Researcher: The target is a Mov34/MPN/PAD-1 family protein from Clostridium, possibly a single domain of it: MSITIDLENKKIKIEDSVINLMNSYKQVHEEDCEAGGILIGRENIDTGNVIIEYATEPCKKDKRERNYFHRKDKKHIEVYNNLYKKHNSIYAYIGEWHTHPEDYPTYSYIDINNWRRITRINSDKKKIYYHVIVGNKDLRIWEYNVKQIKRVY

The starting minibinder is: QSVLLLRVDKDGRITPINEDSKNVTGIVKPYGDSIIAQLKQDGVSYAARHKATKEELKKRVVSIVLKDKTLTFTFDDGTTATSELSPQKDEDF

Structure prediction before any mutation:
Amino acid sequence: MSITIDLENKKIKIEDSVINLMNSYKQVHEEDCEAGGILIGRENIDTGNVIIEYATEPCKKDKRERNYFHRKDKKHIEVYNNLYKKHNSIYAYIGEWHTHPEDYPTYSYIDINNWRRITRINSDKKKIYYHVIVGNKDLRIWEYNVKQIKRVY
Amino acid sequence: QSVLLLRVDKDGRITPINEDSKNVTGIVKPYGDSIIAQLKQDGVSYAARHKATKEELKKRVVSIVLKDKTLTFTFDDGTTATSELSPQKDEDF
């Protein structure tokens, strides 16, 4: 149920509650719109290990279409801020997730442009972010920074 | 109630200054918009994450002091910041 990715020098884990939440938004019906949110978890900066423990869900002010999701609602960040305060500041913004209507998802040019925008906000060029795209038969994960995008799952 | 005094080298590694800190290892480094401390003492792992200002991210942490759960970073210009240390889950790393 959870996903553990063993990379050469680090491990990435996604808790089963996060996987189940994201899968509950699969676009199994023709009229279903894309869903998405932010990923929240912990980072070990010595090993590079990451554990994704929470995901936010679509909110009222988000823009949702069959082939498009735009996270606009402040509630996503409010959820993160509340977790950060509640847990003595150990949680971090890890990245984002969204669904695609196809069975075997891949990122679009829109996704790449969004990832580039996210990496430019943070001055630390070594910061690594994660993105999950959920298709109807497959779930795929990329890591990215300012220089590269790499599929890791 | 003990106070842990730790030096932070240019690579972010800590070394103990006082007797009470002699069994503490770890790392203190900027990452993203934060300064992160990861410490280990007596087999237990702890972390603190300080959301840093742009000014703080330009500085280097040269030492930390831990009293109770409050962690104080001292920067190379003598300014300070605080965070709270929390234990990590066993399955984390």
């Amino acid at each position: 149920m959870s996903i553990t990715i063993d990379l050469e020098n680090k491990k990435i884990k996604i808790e089963d509650s996060v996987i189940n939440l994201m899968n509950s938004y699969k676009q199994v019906h023709e009229e279903d719109c894309e869903a998405g949110g932010i990923l929240i978890g912990r980072e070990n900066i010595d090993t590079g290990n990451v554990i994704i423990e929470y995901a936010t869900e679509p909110c009222k002010k988000d823009k949702r279409e069959r082939n498009y999701f735009h996270r606009k609602d402040k509630k996503h960040i409010e959820v993160y801020n509340n977790l950060y305060k509640k847990h003595n500041s150990i949680y971090a913004y890890i990245g984002e997730w969204h669904t695609h209507p196809e069975d075997y998802p891949t990122y679009s040019y829109i996704d790449i442009n969004n990832w580039r925008r996210i990496t430019r906000i943070n001055s630390d060029k070594k910061k690594i972010y994660y993105h999950v795209i959920v298709g109807n038969k497959d779930l795929r994960i990329w890591e990215y920074n300012v220089k590269q995008i790499k599929r890791v799952y | 109630q003990s106070v842990l005094l730790l030096r932070v080298d240019k690579d972010g590694r800590i070394t103990p200054i006082n007797e009470d800190s002699k069994n503490v290892t770890g790392i203190v480094k900027p990452y993203g918009d934060s300064i992160i401390a990861q410490l280990k003492q007596d087999g237990v792992s702890y972390a603190a994450r300080h959301k840093a200002t742009k000014e703080e991210l330009k500085k280097r942490v040269v030492s930390i002091v831990l009293k109770d759960k409050t962690l104080t970073f001292t920067f190379d210009d003598g300014t300070t910041a605080t965070s709270e240390l929390s234990p990590q889950k066993d399955e984390d790393f």

Modeller: All structures and binding outcomes here come from computation, not measurement.

Researcher: What does the replacement G32H do to the binder?

Modeller: It is predicted to be severely damaging. The binder's G32 sits in a loop and hydrogen-bonds through its backbone to target D124. With histidine there, no reliable complex emerges. This close approach may need glycine's small size or backbone freedom.

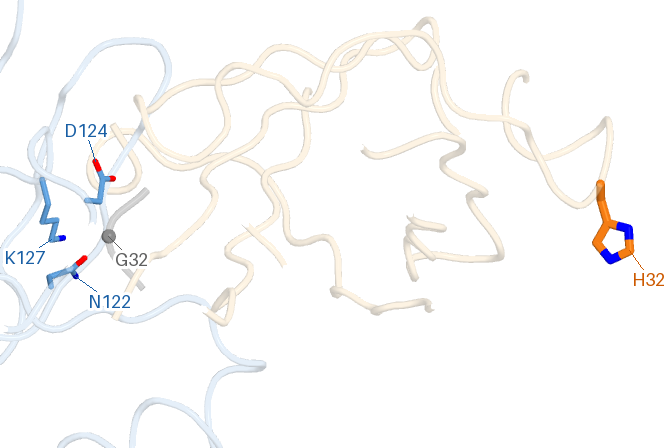
G32H laid onto the parent's pose near target N122, D124 and K127, with the old side chain gray, the new one orange and target residues blue. Here and below, any dashes link polar atoms that lie close in one sampled model; only those that persist from model to model count as bonds in the text.

Researcher: And P30R?

Modeller: It underperforms in silico. The binder's P30, in strand 3, only grazes target D124, yet the arginine variant has no dependable placement. So light a contact hardly explains that; proline may help shape the neighbouring loop.

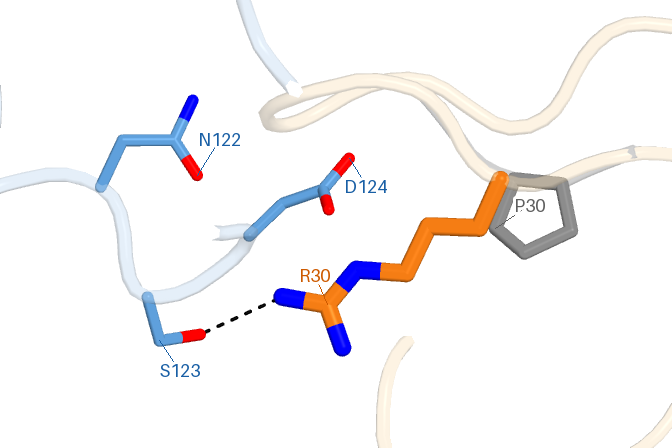
P30R near target N122, S123 and D124.

Researcher: How do Q88L and D92R fare together?

Modeller: They are predicted to impair binding greatly. The binder's Q88, in strand 9, hydrogen-bonds to target R42, while its loop residue D92 brushes target N49. The variant's binding mode is uncertain. Leucine cannot make that hydrogen bond, and arginine reverses a charge near basic target residues, so either could be responsible.

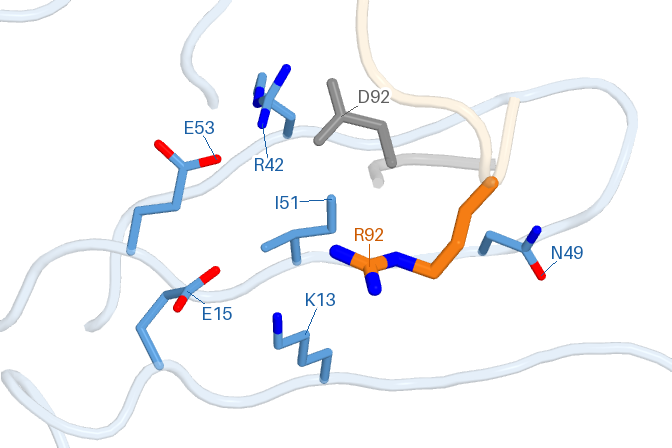
D92R near target K13, R42 and N49.

Researcher: What about R49I with Q88D?

Modeller: This variant is predicted to bind far more weakly and finds no convincing position. In strand 5, the binder's R49 lies against target A92 and makes a backbone hydrogen bond to target Y84. Isoleucine lacks its reach and charge. Aspartate at binder position 88 could suit target R42 electrostatically but may be too short. The two effects cannot be separated.

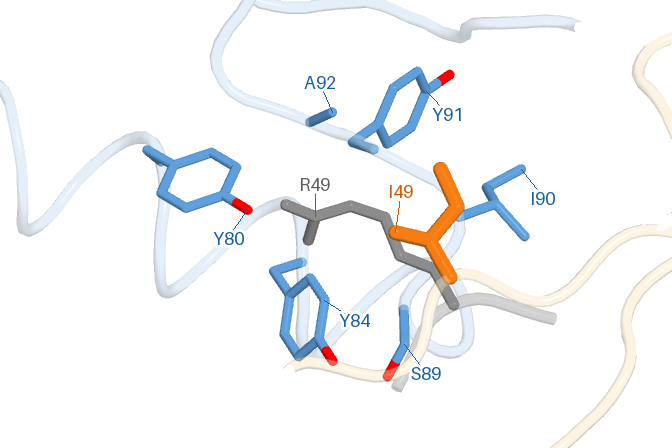
R49I laid onto the parent's pose near target Y84, S89, I90 and A92.

Researcher: The next step combines Y31F and E91D.

Modeller: The pair is predicted to be damaging, leaving the complex poorly defined. The binder's Y31, in strand 3, rests against target E43, I45 and K127 and hydrogen-bonds to the backbone of target I128. Phenylalanine keeps the ring but drops the hydroxyl. Since the binder's loop residue E91 makes no lasting contact, that hydroxyl is the likelier loss.

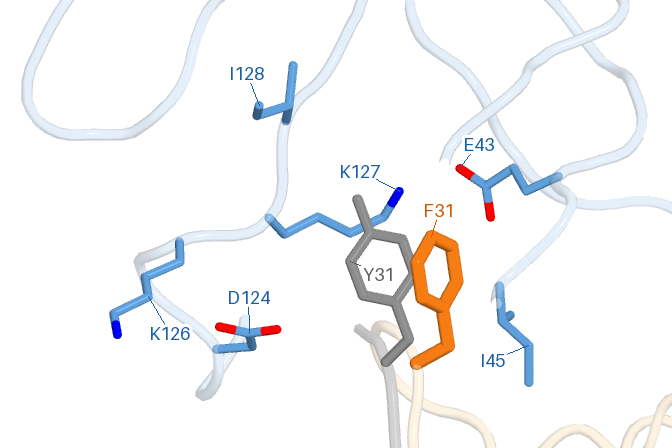
Y31F near target E43, I45, K127 and I128.

Researcher: What happens with K89W and F93Y?

Modeller: They underperform in silico, with no trustworthy arrangement. Both are in the binder's tail, where K89 skims target R42 and F93 nestles against target E43, N44 and N49. A bulky tryptophan or an added hydroxyl might be hard to accommodate, but neither is tested alone.

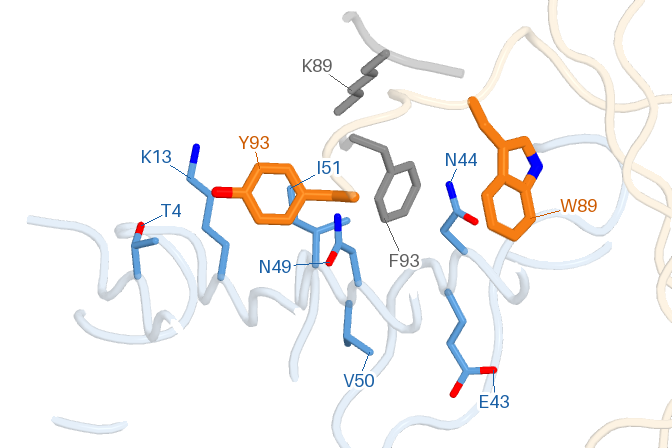
F93Y and K89W near target K13, E43, N44 and N49.

Researcher: And G32P with F93N?

Modeller: Binding is predicted to be much weaker, and the binder has no clear placement. Proline restricts the backbone that meets target D124 and has no amide hydrogen to donate. Asparagine removes the ring that lies against target E43, N44 and N49. Both could contribute.

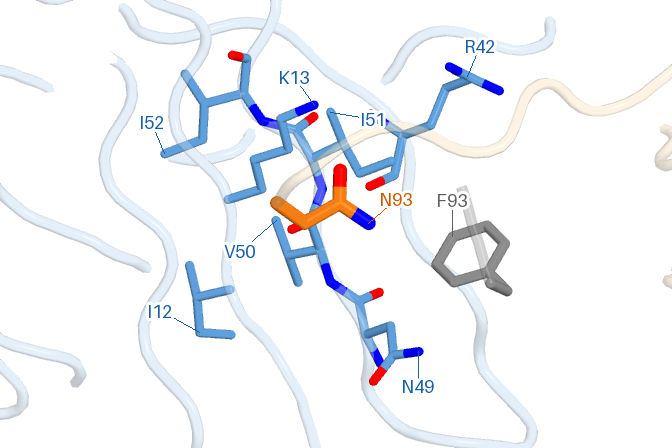
F93N laid onto the parent's pose near target K13, R42, N49 and I51.

Researcher: How about K51Q and E84L?

Modeller: They are predicted to improve binding, and this becomes the parent. The binder's K51, in strand 5, lies along the target's helical Y80 and Y84, hydrogen-bonding to target N81 and, through backbone, to Y84. Glutamine gives up those bonds, stays against Y84 and hydrogen-bonds to Y80. In strand 8, the binder's L84 meets target N88 as glutamate did. Neutral side chains may suit these uncharged partners, though neither replacement can take the credit alone.

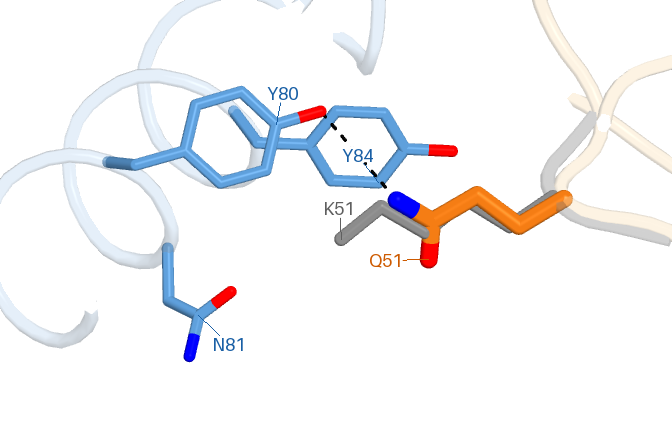
K51Q beside target Y80, N81 and Y84.

Researcher: From that parent, what do L84F and L85N do?

Modeller: They are predicted to be highly damaging, and no credible complex remains. The binder's L84 leans on target N88, which the adjacent loop residue L85 only brushes. Phenylalanine may be too bulky, or asparagine may deprive the binder's own fold of a hydrophobic side chain.

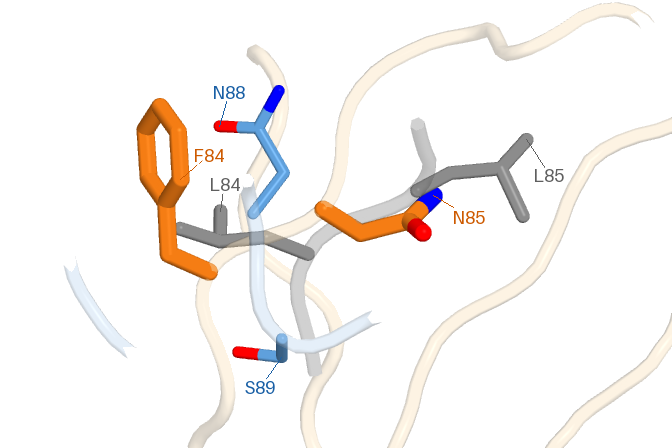
L84F and L85N near target N88 and S89.

Researcher: What about D92E by itself?

Modeller: It is predicted to impair binding. In this parent, the binder's D92 makes a backbone hydrogen bond to target N49, whereas glutamate makes only glancing contact. The charge is unchanged, so the extra length may unsettle the tail.

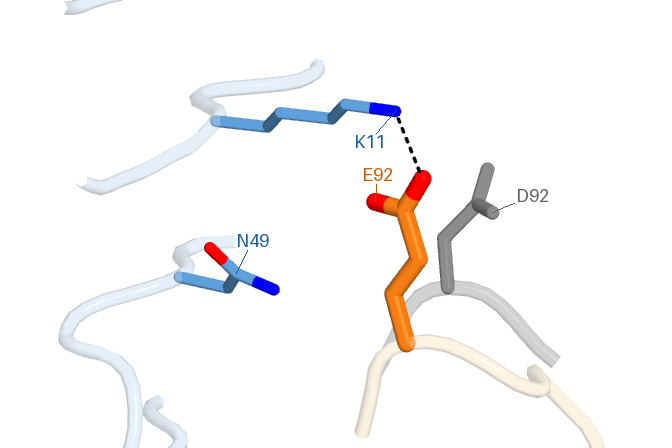
D92E near target K11 and N49.

Researcher: And A48S?

Modeller: It outperforms the parent in silico and is carried forward. The binder's A48, in strand 5, has no persistent contact, and serine just reaches target S89. Next door, the binder's R49 gains a backbone-to-backbone hydrogen bond with S89, while the binder's S86 loses its bond to target N88. The benefit may be indirect, from the strand settling against that target loop.

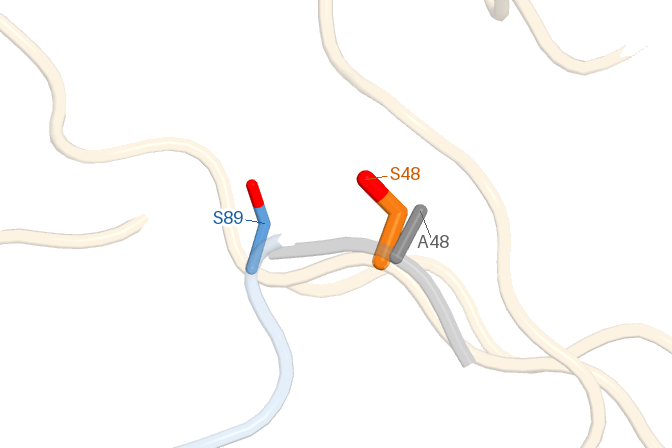
A48S beside target S89.

Researcher: What comes of R49D with F93L?

Modeller: They underperform badly in silico, without a reliable binding mode. The binder's R49 now forms a salt bridge with target E43 and contacts target Y84, S89 and A92. Aspartate would ease possible repulsion from target K127 but bring like charge toward E43. Leucine also removes the binder's F93 ring, here lying against target K11, K13, N49, V50 and I51. Either loss could matter.

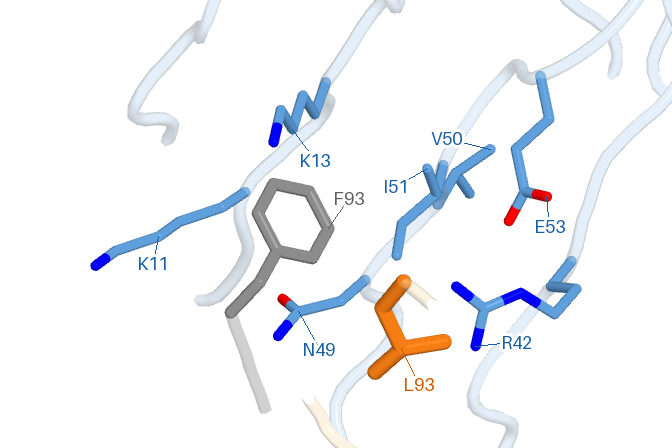
F93L laid onto the parent's pose near target K11, K13, N49, V50 and I51.

Researcher: And I36R with L84Q?

Modeller: The variant is predicted to bind much more weakly, and its position is unresolved. The binder's I36, in strand 4, makes hydrophobic contact with target I45, a poor partner for charged arginine. Glutamine changes the binder's contact with target N88, but similarly shaped glutamate was accommodated there at the start, so I36R seems more suspect.

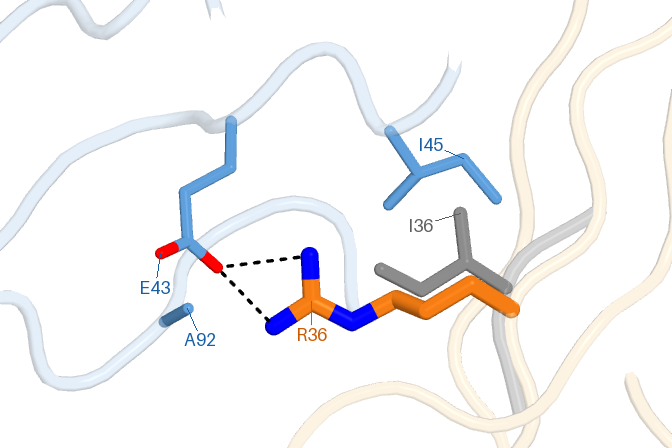
I36R near target E43, I45 and A92.

Researcher: How do Q38N and D92E fare?

Modeller: Together they are predicted to be advantageous, giving a new parent. In strand 4, the binder's shorter N38 loses glutamine's hydrogen bond to target N44 and its packing with target I45, but still touches N44 and bonds to the I45 backbone. The binder's E92 goes from aspartate's light touch on target N49 to a backbone hydrogen bond, and forms a salt bridge with target K13. The binder's D90 also pairs with target R42, and its R49 meets target I90. D92E alone was unfavorable in an earlier parent, so its effect may depend on context, or Q38N may supply the gain.

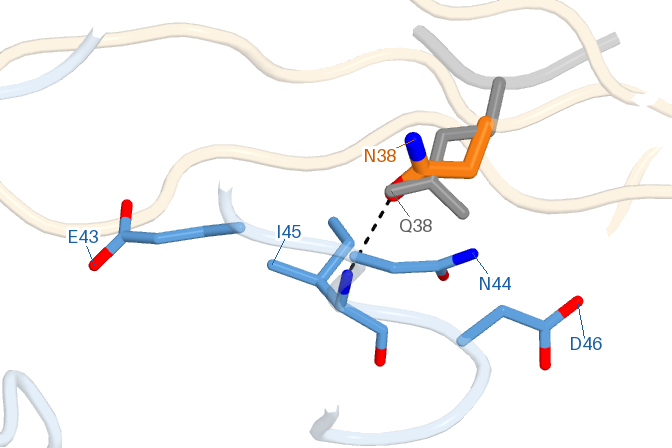
Q38N beside target E43, N44, I45 and D46.

Researcher: What about I14V and Y31K?

Modeller: They are predicted to impair binding severely, with no well-defined complex. The binder's I14, in strand 2, has no regular target contact. Lysine at binder position 31 removes both the ring against target I45 and the hydroxyl that can reach target I128, and adds positive charge near target K127. That looks the likelier cause.

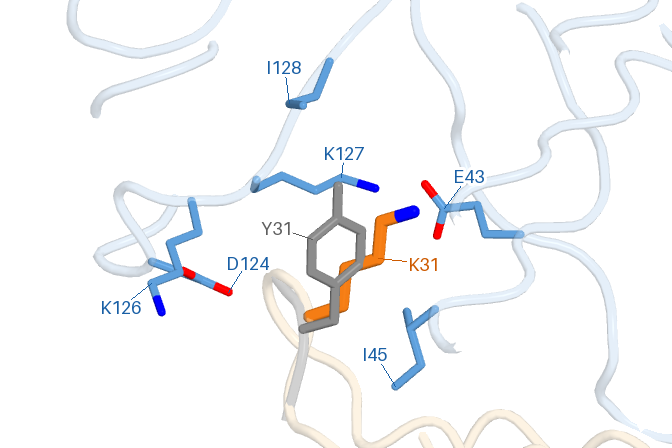
Y31K laid onto the parent's pose near target E43, I45, K127 and I128.

Researcher: And I14V with L4P?

Modeller: This pair is predicted to be tolerated, with no real change, so the parent stays. Neither binder position, in strands 2 and 1, engages the target before or after. The binder's F93 gains contact with target N49, and its E92 loses the bridge to target K13. Tolerance of I14V here further implicates Y31K in the previous step.

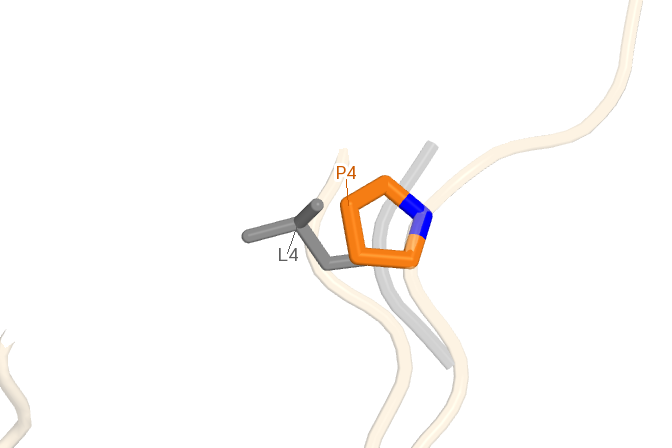
L4P, with no target residue close enough to draw.

Researcher: What do G32E and S86Y do?

Modeller: They are predicted to be strongly damaging, and the binder shifts. Its E32 trades glycine's bond to target D124 for a salt bridge with target K127. Its Y86, in strand 9, covers target H87, N88 and I90, where serine only skimmed the latter two. The binder's Y31 gains hydrogen bonds to target E43 and K127 but loses its K127 packing and its bond to target I128. The binder's R49 gains packing with target S89 but loses its E43 bridge. The new contacts apparently fail to repay the disruption.

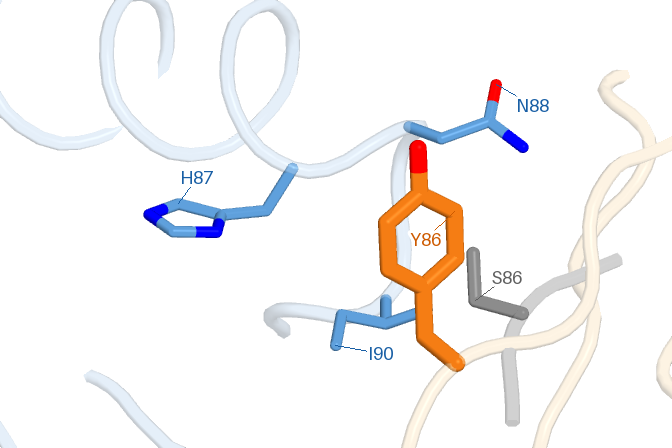
S86Y beside target H87, N88 and I90.

Researcher: And L4P with V62K?

Modeller: They perform about as well as the parent in silico and are not kept. Binder positions 4 and 62, in strands 1 and 6, stay clear of the target. The tail loses its salt bridges to target R42 and K13 and its contact with target N44, suggesting these are not essential.

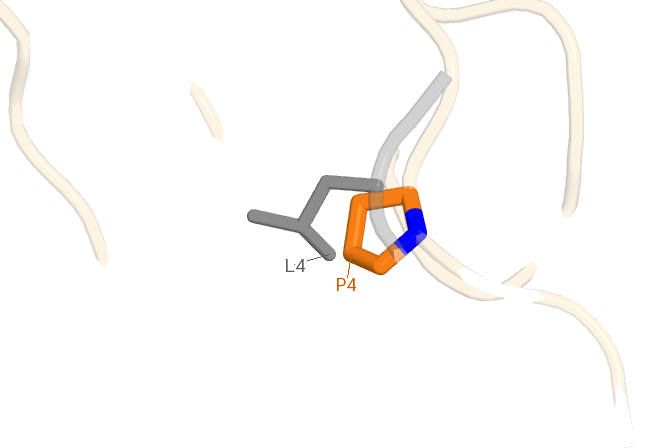
L4P, with no target residue near enough to show.

Researcher: Which design comes out best?

Modeller: The one carrying Q38N, A48S, K51Q, E84L and D92E, which is predicted to bind far more tightly than the start, with a confidently modelled interface: QSVLLLRVDKDGRITPINEDSKNVTGIVKPYGDSIIANLKQDGVSYASRHQATKEELKKRVVSIVLKDKTLTFTFDDGTTATSLLSPQKDEEF

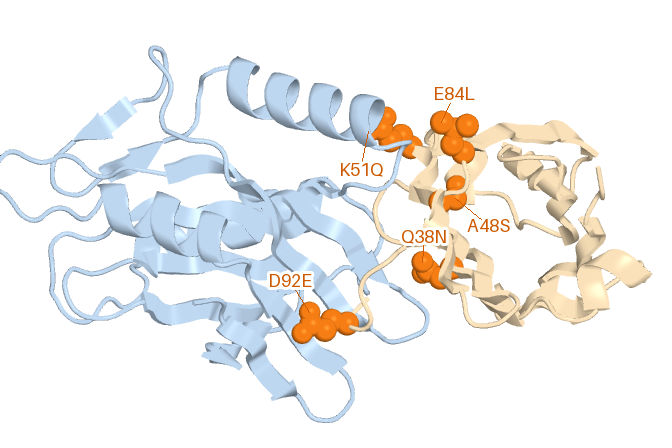
The final complex, with the target pale blue, the binder pale orange and side chains that differ from the start as orange spheres.

Researcher: What does this target want from a binder?

Modeller: The predictions favor hydrophobic cover for target I45, from binder I27, I36 and Y31, with that tyrosine also bonding to the backbone of target I128. They favor glycine at binder position 32 beside target D124, and proline at 30. Target E43 and D46 take arginines from binder positions 49 and 13, and serine at binder position 48 appears to help its strand meet target S89.

Neutral side chains fit the uncharged patches: binder Q51 by target Y80 and Y84, L84 by target N88, and N38 by target N44 and I45, though each arrived with another replacement. In the binder's tail, the predictions favor keeping Q88 toward target R42 and phenylalanine at 93. Its acidic D90 and E92 complement target R42 and K13, but those bridges seem dispensable.

Avoid replacing the binder's G32, stripping the ring or hydroxyl from its Y31, shortening its R49 or putting charge at its position 36. Much of that evidence comes from paired replacements, and an added salt bridge or larger contact is not predicted to help if it displaces the interactions already there.